# Shaping a nanobody against the toxin RelE

The starting nanobody has no reliably predicted way of sitting on its target, the addiction module toxin RelE from Pseudomonadota. All structures and binding outcomes here are computed estimates, and none has been measured.

Target sequence: MLCVLDCWSGCVQLKIEWSETALQNLDEIIGYIFEANPTAALSMIDLVKDAAQNLAAMPYLGRIGRCSGTRELIVHPNYIIVYKVNIYSIVIVNVLHTRQLYPTI

Starting nanobody: QVQLVETGGGLVQPGGSLRLSCTASGFTFGKYGMNWVRQAPGKGLEWLSGISGFTGLSSYADSVKGRFTISRDNAKNTLYLQMNSLQPDDTAVYFCARSKGKGYSSNPGEYAYWGQGTQVTVSS

Here is the predicted structure of the unmutated complex.
């Protein structure tokens, strides 16, 4: 457990990092929802941010992802977070609609 | 009608700090991602940082990560860049910019709107 290795400065939680791809896709998703329902868009922002932050304490909460080395967290029936677990960090590599085809890289 | 105006540039000694501002008008500022870009003398454009309009999340080029901090105040229609630990290599004209789309972009070729730029010179 990471807390044991850093006892004198307090427990160390995994850092949440966001890739540019994840941030761009999230902006596009939120912008799309906002045009039809601003209240739902604001709620979705909070839902996604909170789900990502929970991974700092529970890195294996998501299922094993379709791309090697990734995991998927369902945050809404229509949206997933794709992420990697590193030694000291969680990298959010994408945010996708559940009907999007991936991996397309 | 869209205007972006940078201020806060100037001369600073190595190791010093500056805070740049970019005041926006002519569009709904809070709905758009924004970028900071610089151009050193005789060099191409270098993207430095971007910040989302909707989520407020940000990202940085490796060359400035840990030294520069992007932020925004949507109530004042103002974008900021706090620059710490400046070195002579940071000497450049600094621009704020917005893409056509709602998000920020690390590719300056996607920017539709630019400020006039503000000169930052790091010299002893």
């Amino acid at each position: 457990m990471l807390c044991v290795l850093d006892c004198w400065s307090g427990c160390v939680q995994l850092k949440i990092e966001w890739s540019e791809t994840a941030l761009q896709n999230l902006d596009e998703i939120i912008g799309y929802i906002f045009e039809a329902n601003p209240t739902a868009a604001l709620s979705m922002i909070d839902l996604v941010k909170d789900a990502a932050q929970n991974l700092a304490a529970m890195p294996y909460l998501g299922r094993i992802g379709r791309c090697s080395g990734t995991r998927e967290l369902i945050v809404h029936p229509n949206y997933i977070i794709v992420y990697k677990v590193n030694i000291y960090s969680i990298v959010i590599v994408n945010v996708l609609h559940t009907r999007q085809l991936y991996p397309t890289i | 009608q869209v205007q972006l105006v940078e201020t806060g540039g100037g001369l600073v000694q190595p190791g010093g700090s500056l805070r740049l501002s970019c005041t926006a008008s002519g569009f709904t500022f809070g709905k758009y991602g924004m970028n900071w870009v610089r151009q050193a003398p005789g060099k191409g454009l270098e993207w430095l940082s971007g910040i989302s309009g909707f989520t407020g999340l940000s990202s940085y080029a490796d060359s400035v990560k840990g030294r520069f901090t992007i932020s925004r105040d949507n109530a004042k229609n103002t974008l900021y860049l706090q620059m710490n630990s400046l070195q002579p290599d940071d000497t450049a004209v600094y621009f704020c910019a917005r893409s056509k789309g709602k998000g920020y972009s690390s590719n300056p070729g996607e920017y539709a709107y630019w400020g006039q730029g503000t000169q930052v010179t790091v010299s002893s």

Residues are numbered sequentially along each chain, without an antibody scheme. Every replacement is made in the binder, on the running best.

## The CDR2 and CDR3 loops

What happens with threonine in place of Phe54 in CDR2, plus alanine in place of Ser105 and proline in place of Ser106 in CDR3? The variant scores below the start and is set aside. Neither design has dependable contacts to explain why.

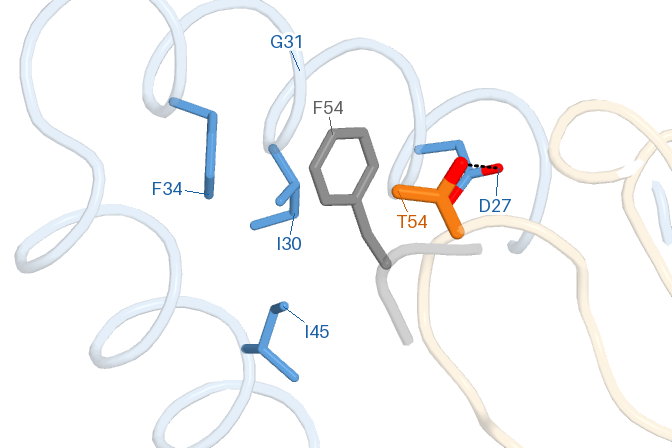
Threonine in place of Phe54 near target Asp27, Ile30 and Phe34, with the old side chain gray, the new one orange and the target blue. Throughout, dashed lines are the polar contacts of just the one model drawn; the text goes by what most predictions agree on, which may be fewer bonds.

How about leucine in place of both Thr55 in CDR2 and Tyr104 in CDR3? Predicted binding is weaker, and the placement remains too uncertain to interpret.

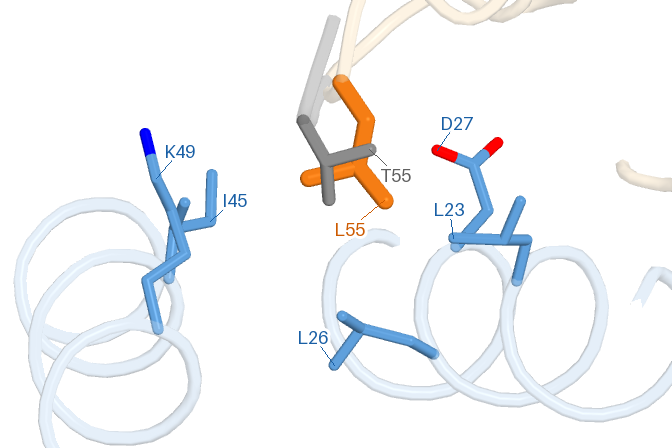
Leucine in place of Thr55, near target Leu26, Asp27 and Ile45.

And leucine in place of Phe54, with serine in place of CDR3's Lys102? This pair is predicted to boost binding and becomes the running best. The nanobody now has a definite placement, with Leu54 against target Ile30 and Phe34, and Ser102 grazing target Asp27. Leucine plausibly suits that hydrophobic patch, though either replacement could be responsible.

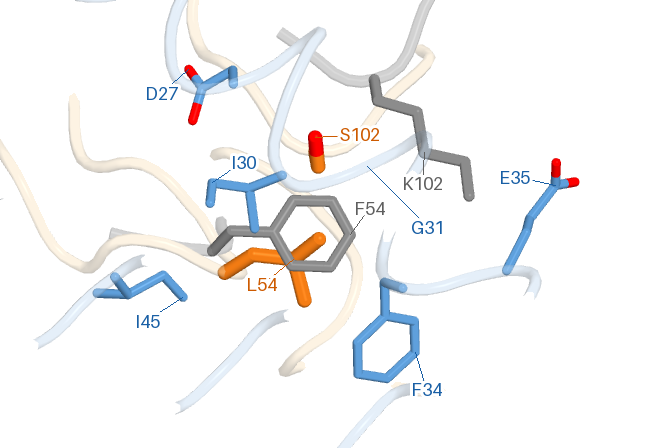
Leucine in place of Phe54 and serine in place of Lys102, with target Asp27, Ile30 and Phe34.

## Against the target's helices

Binder Thr55 rests against target Leu26 and Ile30, hydrogen-bonds to Asp27 and has a backbone hydrogen bond with Lys49, while binder Ser59 brushes target Leu23. What follows from isoleucine in place of Thr55 and threonine in place of Ser59? Predicted binding is far weaker, and the placement becomes uncertain. Isoleucine lacks a hydroxyl, so a lost bond to Asp27 may contribute.

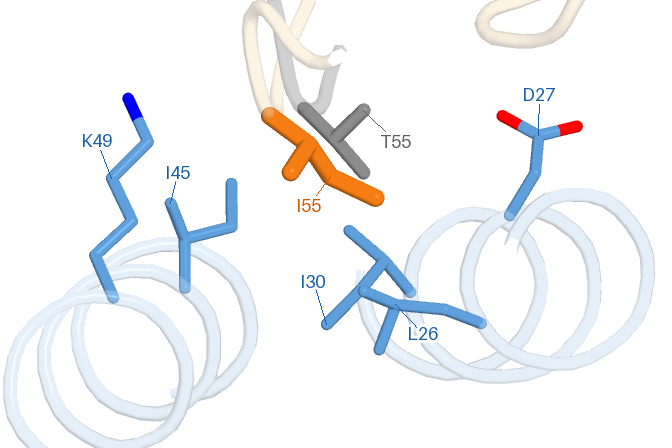
Isoleucine in place of Thr55, with target Leu26, Asp27 and Ile30.

Target Asp27 also takes a hydrogen bond from Ser52 in CDR2 and lies just within reach of binder Ser102. How do threonine in place of Ser52 and aspartate in place of Ser102 fare? They score far below the running best, with no clear docking. The new carboxylate may repel Asp27, or threonine's methyl group may crowd it.

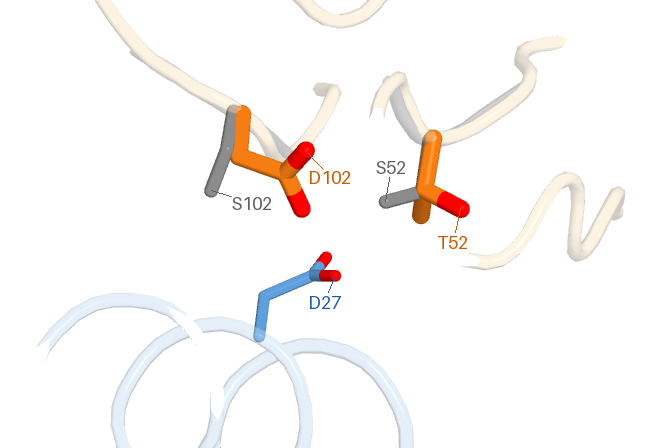
Threonine in place of Ser52 and aspartate in place of Ser102, overlaid on the earlier pose beside target Asp27.

Leu57 in CDR2 lies against target Trp18, Leu23 and Lys49, and Gly103 in CDR3 skims target Asp27. What of valine in place of Leu57 and asparagine in place of Gly103? They are predicted to diminish binding greatly, leaving no trustworthy contacts. Valine may be too short for this patch, and the loop may need glycine's flexibility.

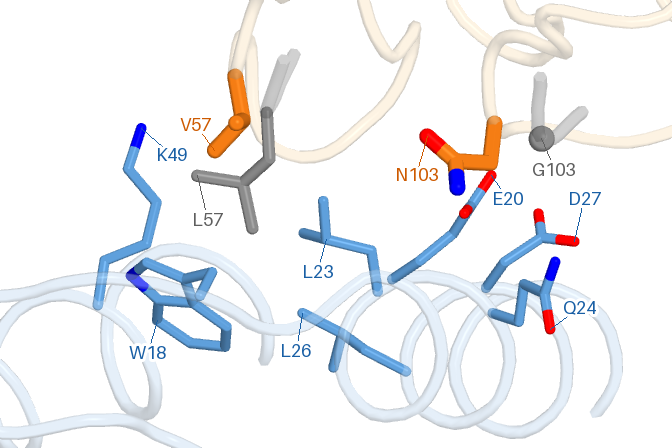
Valine in place of Leu57 and asparagine in place of Gly103, with target Trp18, Leu23 and Asp27.

With Thr55 still bonded to target Asp27 and Leu57 against target Trp18, what about serine in place of Thr55 and isoleucine in place of Leu57? Predicted binding is far stronger, and both replacements carry forward. Ser55 nestles against target Leu26 and Ile45, hydrogen-bonds to Asp27, and has backbone hydrogen bonds with Asp27 and Lys49. Ile57 keeps leucine's partners and adds target Leu26.

The nanobody also shifts. Its Gly53 and Leu54 gain backbone hydrogen bonds to target Asp27, its Ser52 loses the bond there, and Leu54 now leans on Asp27 instead of target Ile30. The smaller serine may let the loop close around the carboxylate, although its effect cannot be separated from isoleucine's.

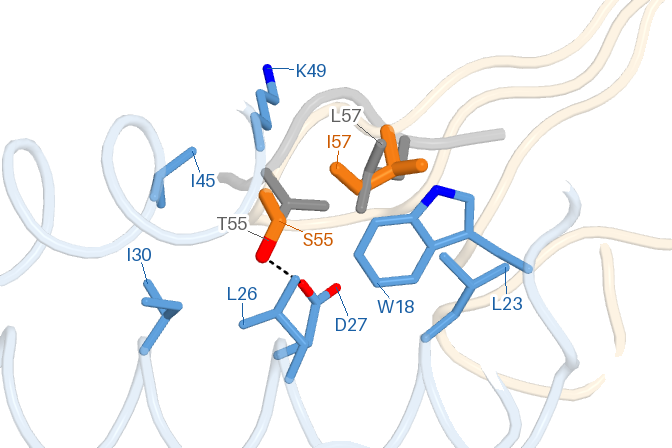
Serine in place of Thr55 and isoleucine in place of Leu57, with target Trp18, Leu26, Asp27 and Ile45.

## Around target Asp27 and Leu23

Binder Leu54 and Ser55 now both bond to target Asp27. What comes of isoleucine in place of Leu54 and threonine in place of Ser55? The pair is predicted to be very harmful, and no firm pose emerges. Both new side chains branch next to the backbone, which could distort a closely fitted turn.

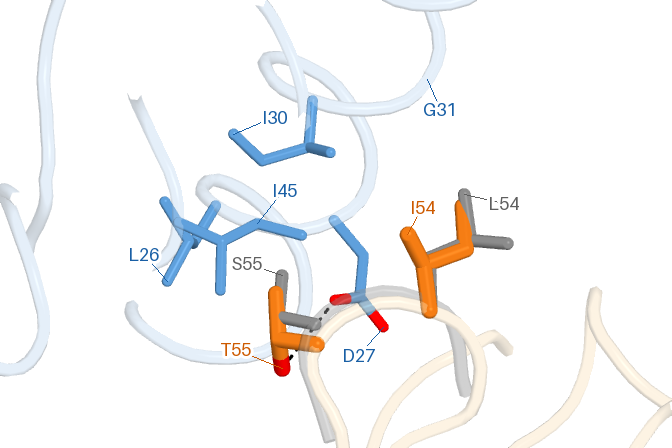
Isoleucine in place of Leu54 and threonine in place of Ser55, with target Leu26, Asp27 and Ile30.

Binder Ser52 only brushes target Leu23 and Asp27, while CDR3's Gly101 and Ser105 graze target Gln24 and Glu20, respectively. What happens with isoleucine in place of Ser52, leucine in place of Gly101 and asparagine in place of Ser105? The variant scores far below the running best and cannot be placed reliably. All three add bulk, so light contact may not mean spare room.

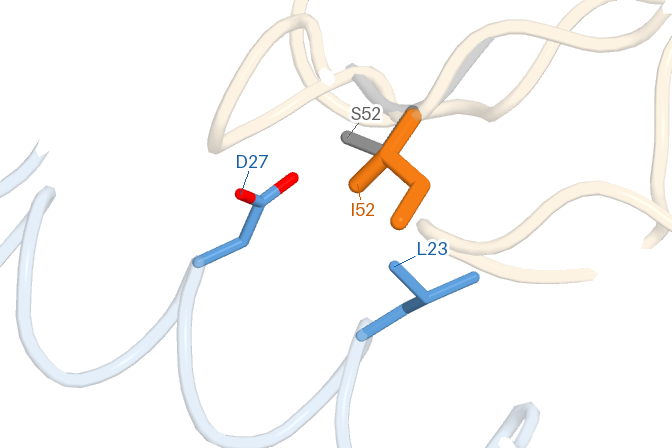
Isoleucine in place of Ser52, overlaid on the earlier pose beside target Leu23 and Asp27.

Binder Leu54 meets target Asp27, Gly56 skims target Lys49, and Tyr104 rests on target Leu23. How do methionine in place of Leu54, arginine in place of Gly56 and leucine in place of Tyr104 perform? Predicted binding is much weaker, with no settled arrangement. Losing the aromatic ring against Leu23 is one possible cause among several.

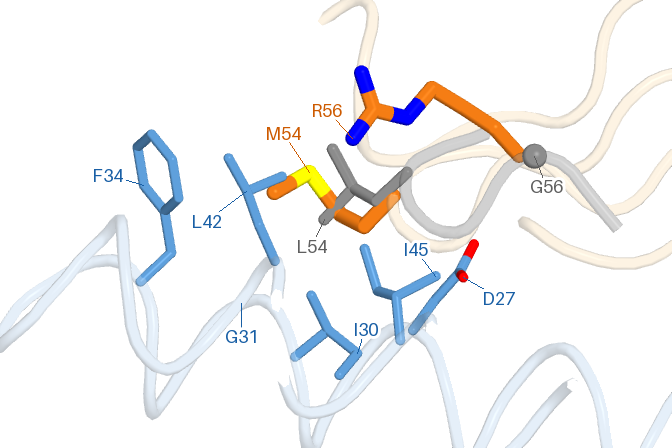
Methionine in place of Leu54 and arginine in place of Gly56, with target Asp27, Phe34 and Ile45.

Binder Ile57 covers the patch around target Trp18, and binder Ser102 now hydrogen-bonds to target Gln24 and Asp27. What about valine in place of Ile57 and arginine in place of Ser102? Together they are predicted to diminish binding sharply, and the docking becomes doubtful. Arginine could in principle pair with aspartate but may be too long for serine's niche, while valine offers less hydrophobic surface.

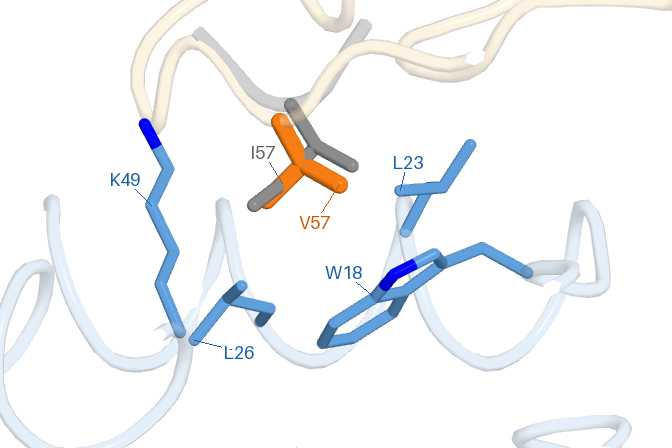
Valine in place of Ile57, with target Trp18, Leu23, Leu26 and Lys49.

Binder Gly53 and Leu54 hold target Asp27 through backbone bonds, with Gly56 at the edge of target Lys49. What results from leucine in place of both Gly53 and Gly56, plus isoleucine in place of Leu54? This variant scores far below the running best and lacks a defined interface. The turn may not accommodate the added bulk and branching.

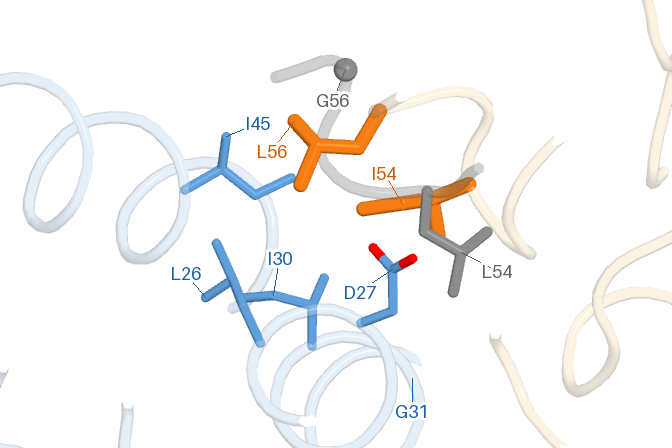
Isoleucine in place of Leu54 and leucine in place of Gly56, with target Leu26, Asp27 and Ile30.

Binder Ser55 bonds to target Asp27, Gly103 grazes target Leu23 and Gln24, and Tyr104 leans on that same leucine. How about glycine in place of Ser55, alanine in place of Gly103 and arginine in place of Tyr104? The combination is predicted to be very harmful, leaving the pose unresolved. Removing both a bonding hydroxyl and an aromatic contact is a plausible reason.

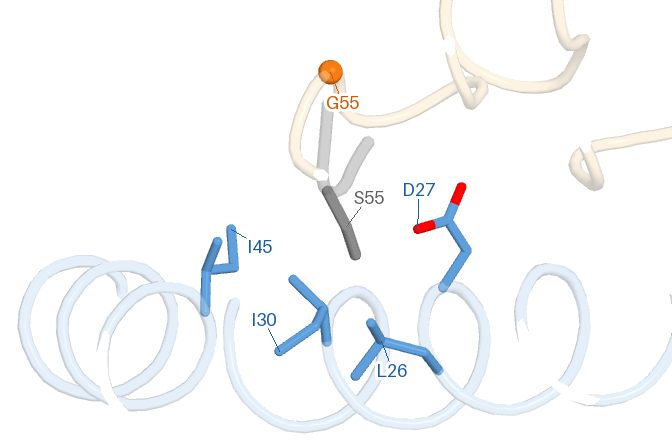
Glycine in place of Ser55, overlaid on the earlier pose with target Leu26, Asp27 and Ile45.

Binder Ser55 and Ile57 share target Leu26 and Lys49 as partners. What follows from threonine in place of Ser55 and phenylalanine in place of Ile57? Predicted binding is weaker, and the pose shifts. Phe57 keeps isoleucine's partners, but Thr55 does not retain target Ile45, and binder positions 53 to 55 lose their backbone bonds to target Asp27.

Binder Ser52 regains its bond to Asp27, Leu54 returns to target Ile30, and binder Lys31 forms a salt bridge with target Glu35. These gains apparently do not make up for the backbone grip.

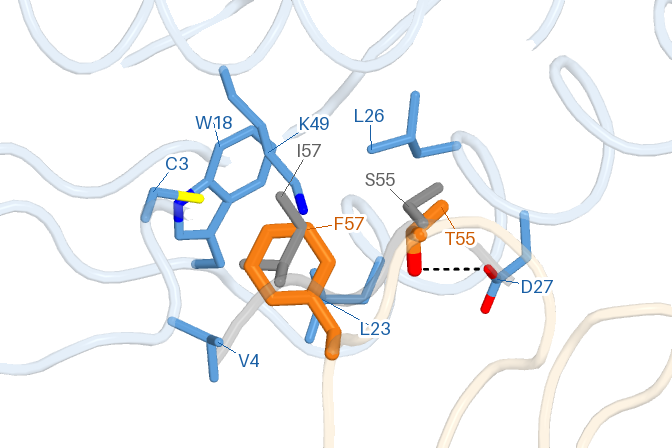
Threonine in place of Ser55 and phenylalanine in place of Ile57, with target Trp18, Leu26, Asp27 and Lys49.

In the running best, Gly53 and Ser55 bond to target Asp27, and Tyr104 touches target Leu23. What of tyrosine in place of Gly53, aspartate in place of Ser55 and phenylalanine in place of Tyr104? Predicted binding is far weaker, with no credible placement. Charge repulsion at Asp27 and crowding by the new tyrosine are both possible causes.

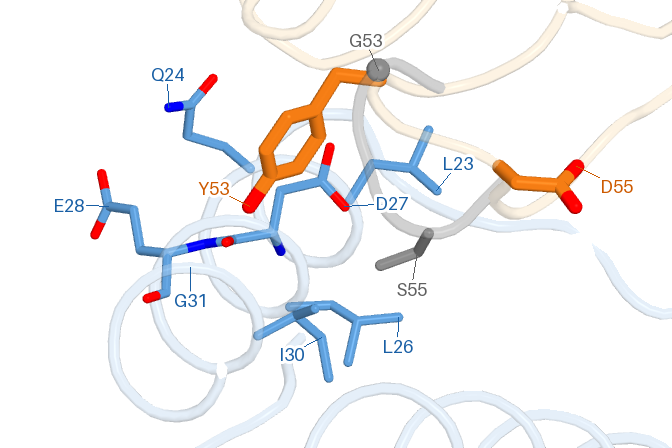
Tyrosine in place of Gly53 and aspartate in place of Ser55, overlaid on the earlier pose with target Leu26, Asp27 and Glu28.

## CDR1 and the rim near target Lys49

Gly30 and Lys31 in CDR1 have no lasting contact with the target, and binder Gly56 only brushes target Lys49. What happens with serine in place of Gly30, arginine in place of Lys31 and glutamine in place of Gly56? The set is predicted to be helpful and becomes the running best. The contacts do not explain this, since Ser30 and Arg31 find no steady partner and Gln56 still just grazes Lys49. Position 56 evidently need not be glycine.

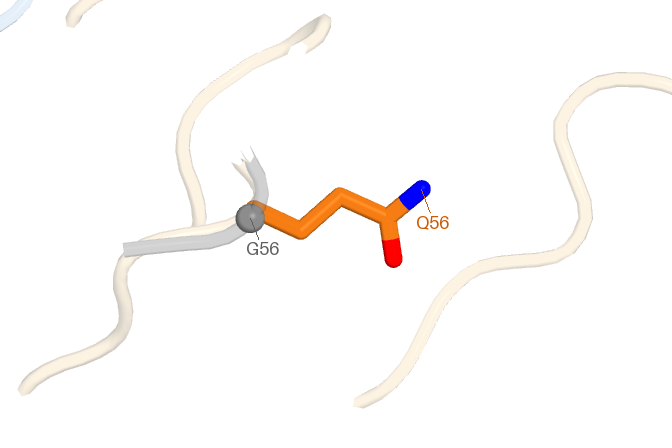
Glutamine in place of Gly56, with no target residue close enough to be drawn.

## The interface as a whole

That last variant is the best overall, scoring far above the start with a confidently predicted interface. It carries the replacements Ser30, Arg31, Leu54, Ser55, Gln56, Ile57 and Ser102.

Final nanobody: QVQLVETGGGLVQPGGSLRLSCTASGFTFSRYGMNWVRQAPGKGLEWLSGISGLSQISSYADSVKGRFTISRDNAKNTLYLQMNSLQPDDTAVYFCARSKGSGYSSNPGEYAYWGQGTQVTVSS

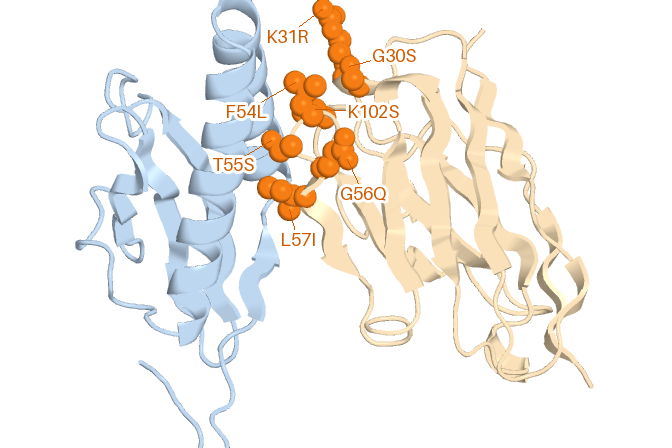
The final complex, with the target pale blue, the binder pale orange and side chains that differ from the start as orange spheres.

The predictions favor a binder that surrounds target Asp27 with neutral hydrogen-bond donors. CDR2 supplies backbone bonds at Gly53, Leu54 and Ser55, along with the small hydroxyl of Ser55, while Ser102 in CDR3 bridges target Asp27 and Gln24.

Beside this polar center, they favor hydrophobic cover: Ile57 against target Trp18, Leu23 and Lys49, with Tyr104 and the small Ser52 also on target Leu23. Framework Asp62 adds a salt bridge to target Lys15. Binder Glu110 sits near the like-charged target Glu20, a possible liability that no variant tests.

The predictions argue against acidic residues at binder positions 55 and 102, long basic ones at 102, added bulk at 52, 53 or 103, branching near the backbone at 54 and 55, valine at 57, and giving up Tyr104. Because every variant combines replacements, each of these preferences is an inference.